The target is an endonuclease domain-containing protein from Phascolarctobacterium, possibly just one domain of it. The site combines a tyrosine-bearing helix, a short stretch of strand, a second helix and nearby loops.

Target sequence: MGFIEQNRDLLPYAKYLRKNMTKQEKHLWYDFLSKHRLKWYRQRIIGSYIVDFYCSKLKLVIEIDGGQHLQKNNLYCDNVRTLALQQEGIYVLRFMNSDIDYHFDYVCNEIEKNINERLEKCMDSISKKSPL

The binder is an antibody Fv, starting from: VH: QVQLVQSGAEVKKPGSSVKVSCKASGGSFSKHAIHWVRQAPGQGLEWMGGIIAQYGQTDYNQRFKGRVTITADESTSTAYMELSSLRSEDTAVYYCARGKFPYYFHFPLDYWGQGTLVTVSS VL: DIVMTQTPLSLSVTPGQPASISCRSSQSPLDSNGPAFYHWYLQKPGQSPQLLIYFIENRFSGVPDRFSGSGSGTDFTLKISRVEAEDVGVYYCMQIQDNIITFGQGTKLEIK

In silico complex, binder last:
């Protein structure tokens, strides 16, 4: 990720968030993402933002809205953040705490669907970037 | 480094309003939260509210019962705190302070203004 | 409402000796929808508050390594390994939980 800088001033914040994951974040991480065939990162710094989960191969962010985001950010902050990430080619997939708590199979299936869609686009992008 | 420079001391009568300014220089303004914290004479610190100017997002301490309005002007890098229906208990030094990390309210306050004394008396 | 209780409210320390200030939150972070955040500030006589420690244990830029923070759950501690004359002032802990910012009452540190 040579073109996506990390604001290293955020390192203590990212470390704190990893140490203090919510119940829902722990569920998604330990029961799905940490075991996944693709490499996922927790509380990854991307530019000036810390995202809940990130797959660098696919530029795919997963965020769990609820305790940390709904109480801390309003609709305007979320829109600006999403637009900034989209300008870097990052897709943001969002779930509520209740989705994790009560519809976990749906969450995992939706993540796999978006993975497959991004894999297809990634292969198309490589094919179209052939030299000359 | 970032500096926050506040407007000067004010003497106000009960029932009036005061608007304190906080001008940022030497760093990013619009993306960082600007918070207002007051300190009555001989007392501790009390959070009043904050704003992220780029988003227009505000949060307020409900103890002020809607008497506080926090605004910002990105073009001048200036935040404002207006406190209405002033009482003698509102006599305090009013500080602005900046959140350390852009886009988040949950920050330590890394840079503080010099404070603005507001005296409410007949 | 969340209350942050500091102990002691005042302490007098011989230069070179250690000091310890405790802060306790009335509400567990496990009772909220997200994590709570904890910071320490020093207000020297006649000055604005200044950041010392953030996220429990991280020293802010320029803060001497004689300052340290620790804690978990509802209990947090600021320690000064060897108090110096420049350390005089009022120390405040701060909690942020559910977008509510709460300060402790302050601890006045004086030199004997």
């Amino acid at each position: 990720m040579g073109f996506i800088e990390q604001n290293r001033d955020l390192l203590p914040y990212a470390k704190y968030l990893r140490k203090n994951m919510t119940k829902q974040e722990k569920h998604l991480w330990y029961d799905f993402l940490s075991k996944h065939r693709l490499k996922w990162y927790r509380q990854r710094i991307i530019g000036s933002y810390i995202v809940d989960f990130y797959c660098s191969k696919l530029k795919l962010v997963i965020e769990i809205d609820g305790g940390q985001h709904l109480q801390k950010n309003n609709l305007y902050c979320d829109n600006v953040r999403t637009l900034a990430l989209q300008q870097e080619g990052i897709y943001v997939l969002r779930f509520m705490n209740s989705d994790i708590d009560y519809h976990f199979d749906y969450v995992c299936n939706e993540i796999e669907k978006n993975i497959n869609e991004r894999l297809e686009k990634c292969m198309d992008s490589i094919s179209k970037k052939s030299p000359l | 480094q970032v500096q926050l420079v506040q407007s000067g001391a004010e003497v106000k009568k009960p029932g009036s309003s005061v608007k304190v300014s906080c001008k940022a220089s030497g760093g990013s303004f619009s993306k960082h939260a600007i918070h207002w914290v007051r300190q009555a004479p001989g007392q501790g610190l009390e959070w009043m509210g904050g704003i992220i100017a780029q988003y227009g997002q505000t949060d307020y301490n409900q103890r002020f019962k809607g008497r506080v309005t926090i605004t910002a002007d990105e073009s001048t890098s200036t935040a404002y705190m207006e406190l209405s229906s002033l009482r003698s208990e509102d006599t305090a030094v009013y500080y602005c302070a900046r959140g350390k990390f852009p886009y988040y309210f949950h920050f330590p306050l890394d840079y503080w203004g010099q404070g603005t004394l507001v005296t409410v008396s007949s | 409402d969340i209350v942050m209780t500091q102990t002691p409210l005042s302490l007098s320390v011989t230069p070179g000796q250690p000091a310890s200030i405790s802060c306790r939150s009335s509400q567990s972070p496990l009772d909220s929808n997200g994590p709570a955040f904890y910071h320490w500030y020093l207000q020297k006589p006649g000055q604005s508050p200044q950041l010392l420690i953030y996220f429990i244990e991280n020293r802010f830029s320029g803060v001497p390594d004689r300052f340290s923070g620790s804690g978990s759950g509802t209990d947090f501690t600021l320690k000064i390994s060897r108090v110096e004359a420049e350390d005089v002032g009022v120390y405040y802990c701060m909690q942020i939980q559910d977008n509510i910012i709460t300060f402790g009452q302050g601890t006045k540190l004086e030199i004997k």

Binder residues are marked VH or VL and numbered sequentially along each chain. All structures and binding changes here are computed predictions, not measurements.

## Variant 1: VH 104, VL 54

Q: VH Tyr104 rests on target Tyr13 and hydrogen-bonds to the Ile50 backbone, while VL Tyr54 touches target Pro12. What follows from mutating VH tyrosine 104 to tryptophan and VL tyrosine 54 to isoleucine?

A: A predicted loss against the starting design. No reliable pose emerges, and either mutation could be responsible.

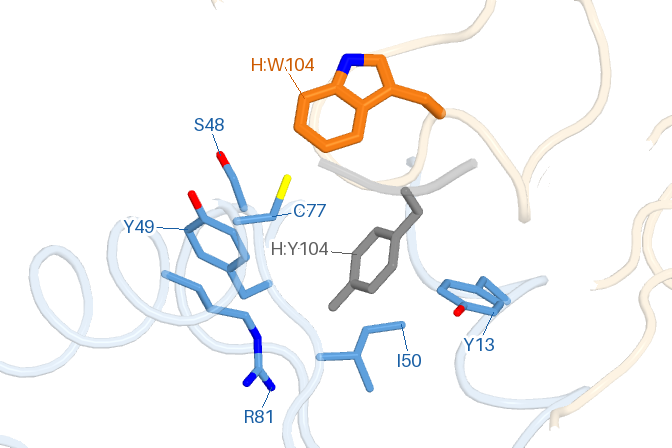
VH tyrosine 104 to tryptophan near target Tyr13 and Ile50, with the old side chain gray, the new orange and target residues blue. Here and below, any dashes link polar atoms that lie close in one sampled model; only those that persist from model to model count as bonds in the text.

## Variant 2: VH 101 and 104

Q: VH Phe101 contacts target Asp9, Leu10 and Tyr13. How about VH phenylalanine 101 to isoleucine, with VH tyrosine 104 to glutamate beside that same Tyr13?

A: The pair underperforms in silico. Its placement is uncertain, but removing both rings may leave target Tyr13 poorly covered.

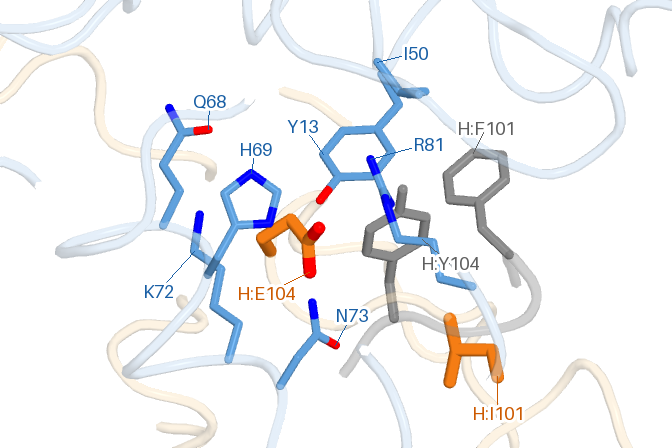
VH phenylalanine 101 to isoleucine and tyrosine 104 to glutamate, overlaid on the earlier pose with target Tyr13 and Ile50.

## Variant 3: VL 99

Q: VL Asn99 touches target Gln71 and Lys72, hydrogen-bonding to the former's backbone. What does asparagine 99 to arginine do?

A: Predicted binding is about the same. Arginine bonds to target Asn74 instead, perhaps an even trade, and is not kept.

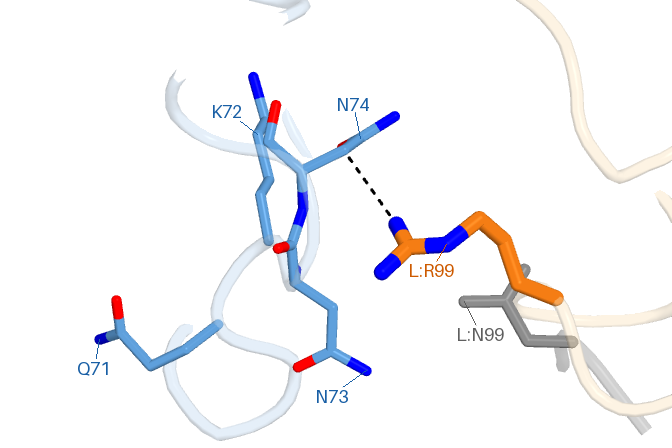
VL asparagine 99 to arginine near target Gln71 and Asn74.

## Variant 4: VH 57 and 103

Q: VH Gln57 meets target Asn73, Asn74 and Cys77, and VH Tyr103 lies against target Ser48 and Tyr49. What about glutamine 57 to asparagine with tyrosine 103 to threonine?

A: This is a poorer predicted binder, with no dependable pose. The shorter side chains may not reach their partners.

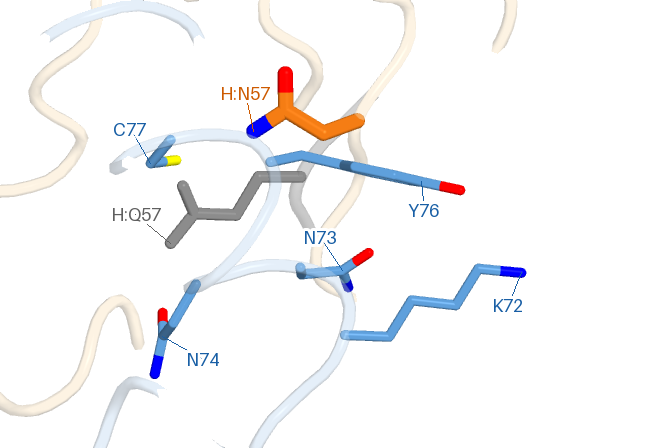
VH glutamine 57 to asparagine near target Asn73, Asn74 and Cys77.

## Variant 5: VH 104 and 105

Q: VH Tyr104 engages target Tyr13 and Ile50, whereas VH Phe105 has no lasting contact. How do tyrosine 104 to arginine and phenylalanine 105 to leucine fare?

A: The variant is expected to be a weaker binder, and its geometry is unresolved. Losing VH Tyr104 is a plausible cause, shared with variants 1 and 2 but never isolated.

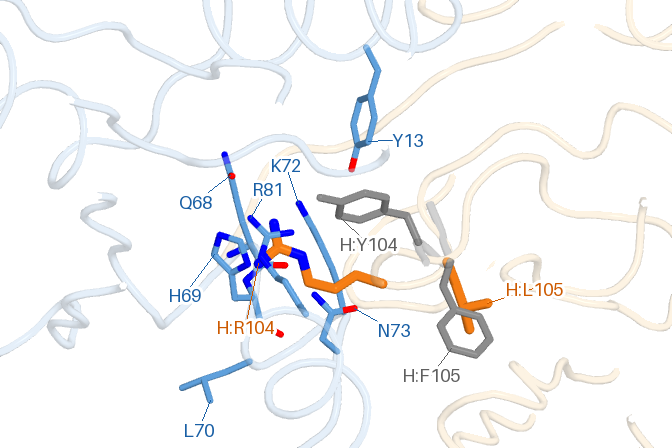
VH tyrosine 104 to arginine and phenylalanine 105 to leucine, overlaid on the earlier pose with target Tyr13 and Arg81.

## Variant 6: VH 101, VL 97

Q: VH Phe101 sits against target Asp9, Leu10 and Tyr13, and VL Gln97 has no regular target partner. What comes of phenylalanine 101 to tyrosine with glutamine 97 to isoleucine?

A: A predicted gain, making this the best design so far. VH Tyr101 keeps target Asp9 and Leu10 and hydrogen-bonds to the Ser48 backbone, while VH Tyr104 picks up target Tyr49. The added hydroxyl may help, though VL Ile97 could contribute indirectly.

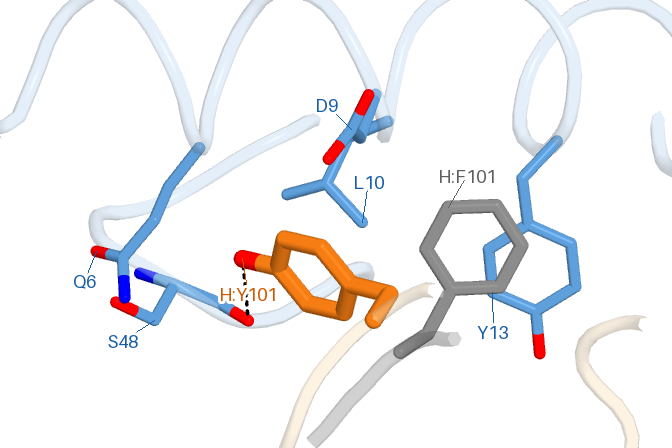
VH phenylalanine 101 to tyrosine near target Asp9, Leu10 and Ser48.

## Variant 7: VH 101

Q: With VH Tyr101 touching target Asp9, Leu10 and Ser48, what does tyrosine 101 to leucine do?

A: It brings a large predicted loss and no trustworthy pose. Leucine lacks both ring and hydroxyl, suggesting that hydrophobicity alone is insufficient here.

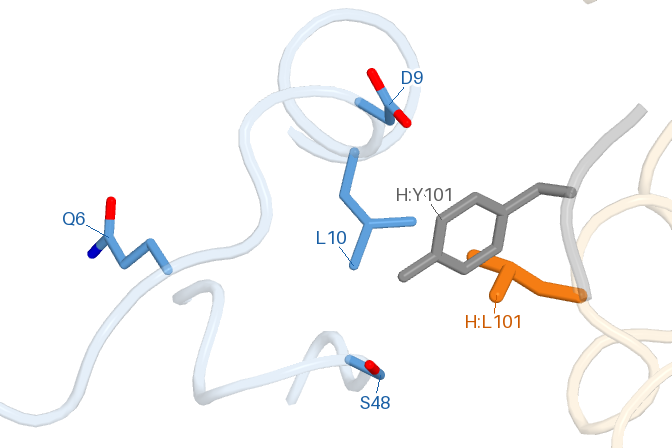
VH tyrosine 101 to leucine near target Asp9, Leu10 and Ser48.

## Variant 8: VL 54 and 56

Q: VL Tyr54 leans on target Pro12, and VL Ile56 on target Tyr16. What about tyrosine 54 to serine with isoleucine 56 to tryptophan?

A: This is a far poorer predicted binder that cannot be placed reliably. Serine may leave a gap, or tryptophan may crowd the helix.

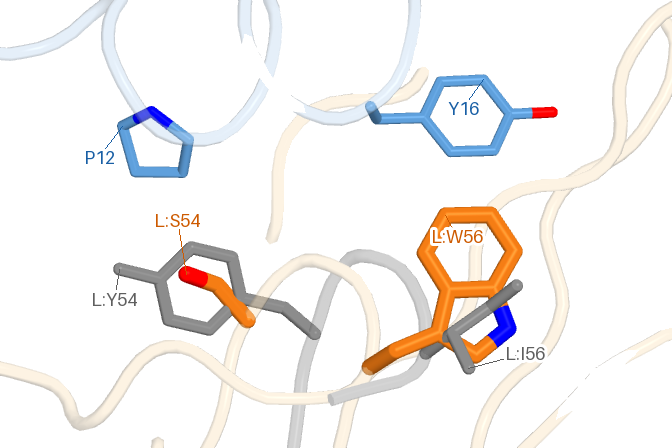
VL tyrosine 54 to serine and isoleucine 56 to tryptophan near target Pro12 and Tyr16.

## Variant 9: VH 55, VL 33

Q: VH Tyr55 covers target Tyr76, Cys77 and Val80, and VL Asn33 touches target Gly66 and Gly67. How do tyrosine 55 to tryptophan and asparagine 33 to tyrosine compare?

A: They roughly tie in silico and are not kept. Tryptophan covers the same patch, suggesting either ring fits, while VL Tyr33 only grazes target Thr22 and Gly67. VH Gln57 loses target Cys77, and VH Phe107 loses target Tyr13.

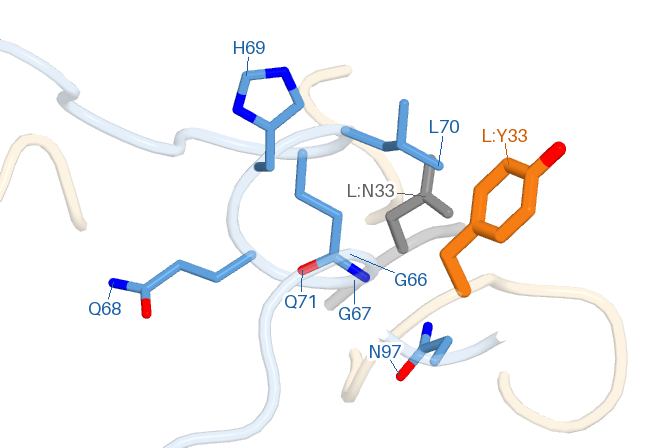
VL asparagine 33 to tyrosine near target Gly66 and Gly67.

## Variant 10: VH 101, VL 56

Q: VH Tyr101 bonds to target Ser48, and VL Ile56 contacts target Tyr16. What follows from tyrosine 101 to phenylalanine with isoleucine 56 to arginine?

A: A much weaker binder is expected, with no clear pose. The missing hydroxyl, a charge replacing a nonpolar contact, or both could be responsible.

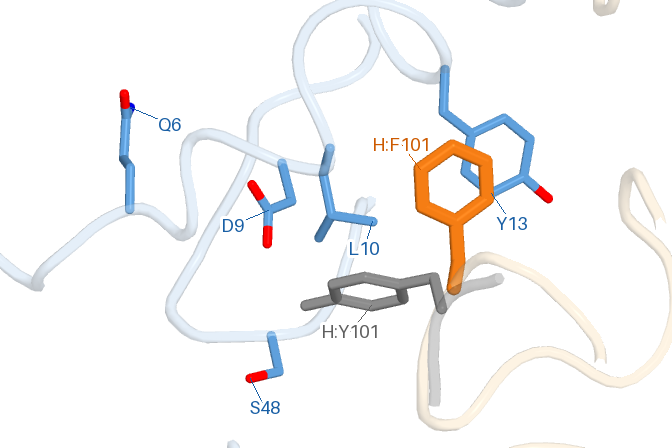
VH tyrosine 101 to phenylalanine near target Asp9, Tyr13 and Ser48.

## Variant 11: VH 57, VL 29

Q: VH Gln57 touches target Asn73 and Cys77, while VL Pro29 makes no consistent contact. What about glutamine 57 to tyrosine with proline 29 to glutamine?

A: The pair outperforms in silico and is carried forward. VH Tyr57 lies against target Asn73, Asn74 and Cys77, and VL Gln29 hydrogen-bonds to the target backbone at Asn20 and Met21. VH Tyr104 gains a bond to target Arg81 as VH Thr58 loses one to target Asn73. Either the broader ring or the new polar anchor could explain the gain.

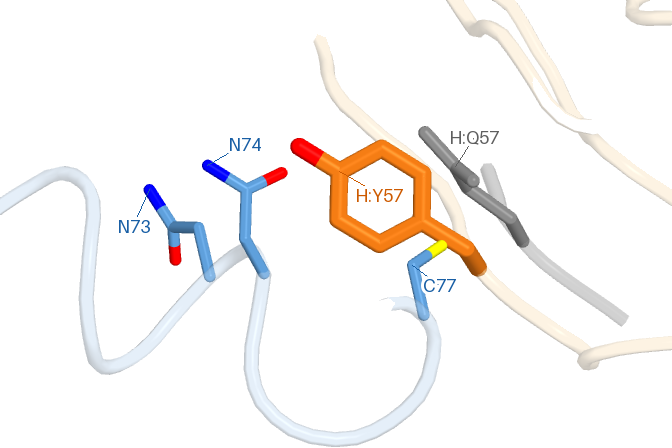
VH glutamine 57 to tyrosine near target Asn73, Asn74 and Cys77.

## Variant 12: VH 107

Q: VH Phe107 initially touched target Tyr13 but now has no stable contact. What does phenylalanine 107 to serine do?

A: It gives a better predicted binder, now the best design so far. Serine has no stable target partner either, so contacts do not explain the gain.

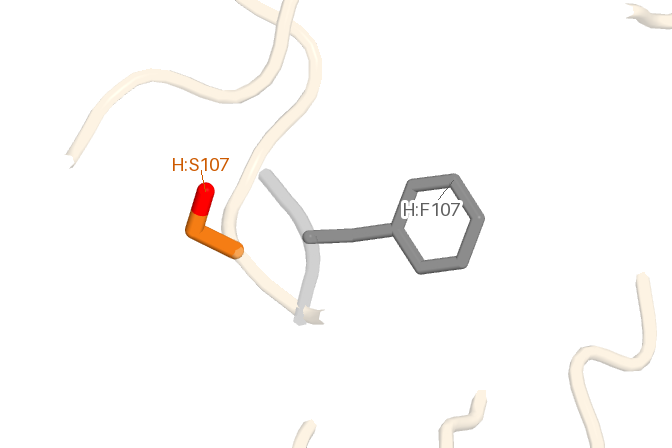
VH phenylalanine 107 to serine, with no target residue close enough to draw.

## Variant 13: VL 55

Q: VL Phe55 nestles against target Tyr13 and Tyr16. How does phenylalanine 55 to valine fare?

A: The predicted loss is large. Valine still touches both tyrosines, and VH His106 and VL Asn58 even gain contacts with target Tyr13 and Pro12, respectively. A small branched side chain probably cannot replace the ring's broad surface.

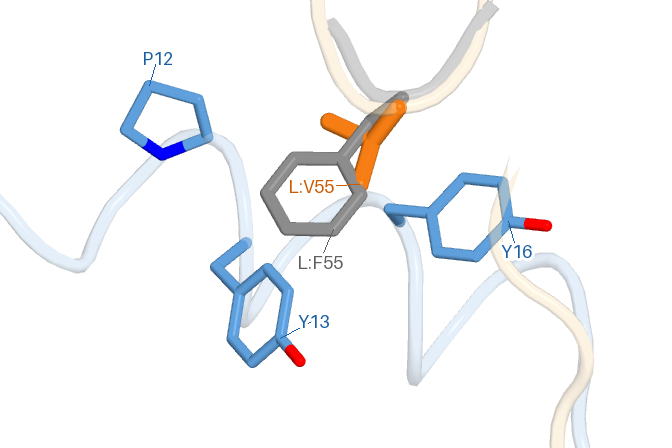
VL phenylalanine 55 to valine near target Pro12, Tyr13 and Tyr16.

## Variant 14: VH 106, VL 36

Q: VH His106 brushes target Tyr13, and the VL Ala36 backbone hydrogen-bonds to target Tyr16. What comes of histidine 106 to asparagine with alanine 36 to isoleucine?

A: The variant underperforms in silico. That backbone bond survives, but VH Asn106 makes no lasting contact and VL Gln29 loses its bonds to target Asn20 and Met21. Isoleucine's bulk may shift the VL loop.

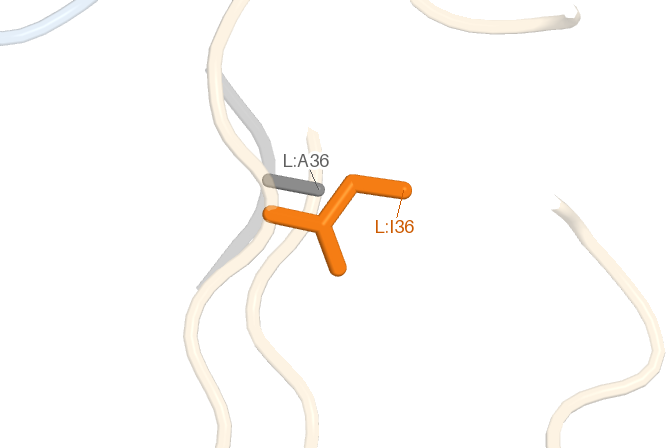
VL alanine 36 to isoleucine, with no target residue near enough to show.

## Variant 15: VL 57 and 99

Q: VL Glu57 forms a salt bridge with target Lys19, and VL Asn99 now touches target Leu70. What about glutamate 57 to tyrosine with asparagine 99 to isoleucine?

A: This is expected to be a far weaker binder, and its pose is uncertain. Losing the charge pair is a plausible cause, though isoleucine may share responsibility.

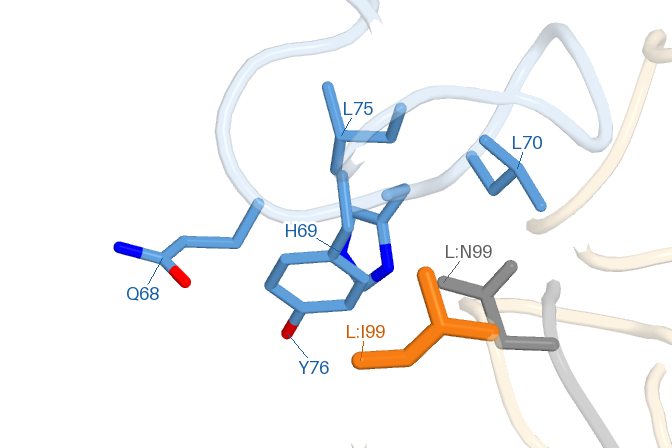
VL asparagine 99 to isoleucine near target His69 and Leu70.

## Variant 16: VH 106, VL 33

Q: VH His106 skims target Tyr13, while VL Asn33 touches target Gly66 and bonds through its own backbone to target Asn97. How do histidine 106 to glutamate and asparagine 33 to aspartate fare?

A: They bring a predicted loss. VH Glu106 still skims Tyr13, and VL Asp33 adds contacts with target Gly67 and Gln68, but VL Gln29 loses its bond to target Met21. Stripping water from the new charges may cost more than those contacts return.

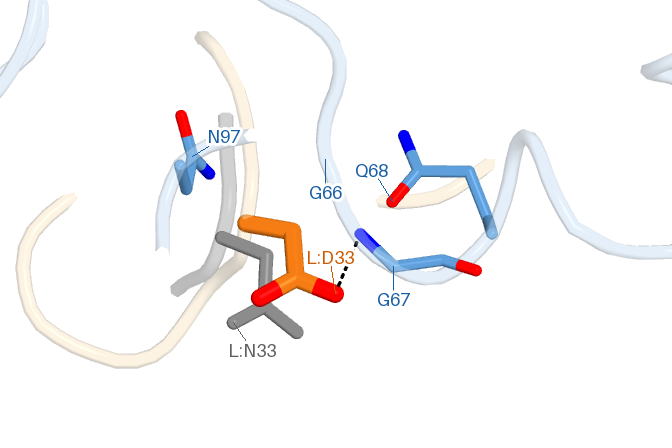
VL asparagine 33 to aspartate near target Gly66, Gly67, Gln68 and Asn97.

## What the predictions favor

The overall best is variant 12, a far better predicted binder than the start. It carries VH Tyr57, Tyr101 and Ser107 with VL Gln29 and Ile97.

Its sequence: VH: QVQLVQSGAEVKKPGSSVKVSCKASGGSFSKHAIHWVRQAPGQGLEWMGGIIAQYGYTDYNQRFKGRVTITADESTSTAYMELSSLRSEDTAVYYCARGKYPYYFHSPLDYWGQGTLVTVSS VL: DIVMTQTPLSLSVTPGQPASISCRSSQSQLDSNGPAFYHWYLQKPGQSPQLLIYFIENRFSGVPDRFSGSGSGTDFTLKISRVEAEDVGVYYCMQIIDNIITFGQGTKLEIK

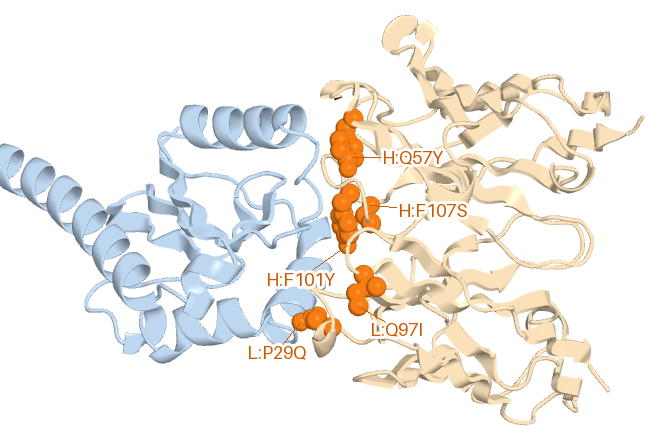
The final complex, with the target pale blue, the binder pale orange and mutated side chains as orange spheres.

The predictions favor aromatic cover for target Tyr13 and Tyr16, supplied by VL Phe37 and Phe55 and VH Tyr101 and Tyr104. Both VH tyrosines also hydrogen-bond: in the final model, Tyr101 reaches the target's Asp9 backbone rather than Ser48, and Tyr104 reaches its Ile50 backbone and Arg81. Further rings cover the strand (VH Tyr103) and the patch around target Cys77 (VH Tyr55 and Tyr57).

Around this core, the models appear to favor VL Gln29 against the target backbone, an acid at VL 57 facing target Lys19, and serine over phenylalanine at VH 107.

The clearest things to avoid are aliphatic replacements for the rings at VH 101 and VL 55. Paired mutations also argue, less certainly, against replacing VH Tyr104, VL Tyr54 or VL Ile56, enlarging VL Ala36, or adding acids at VH 106 and VL 33.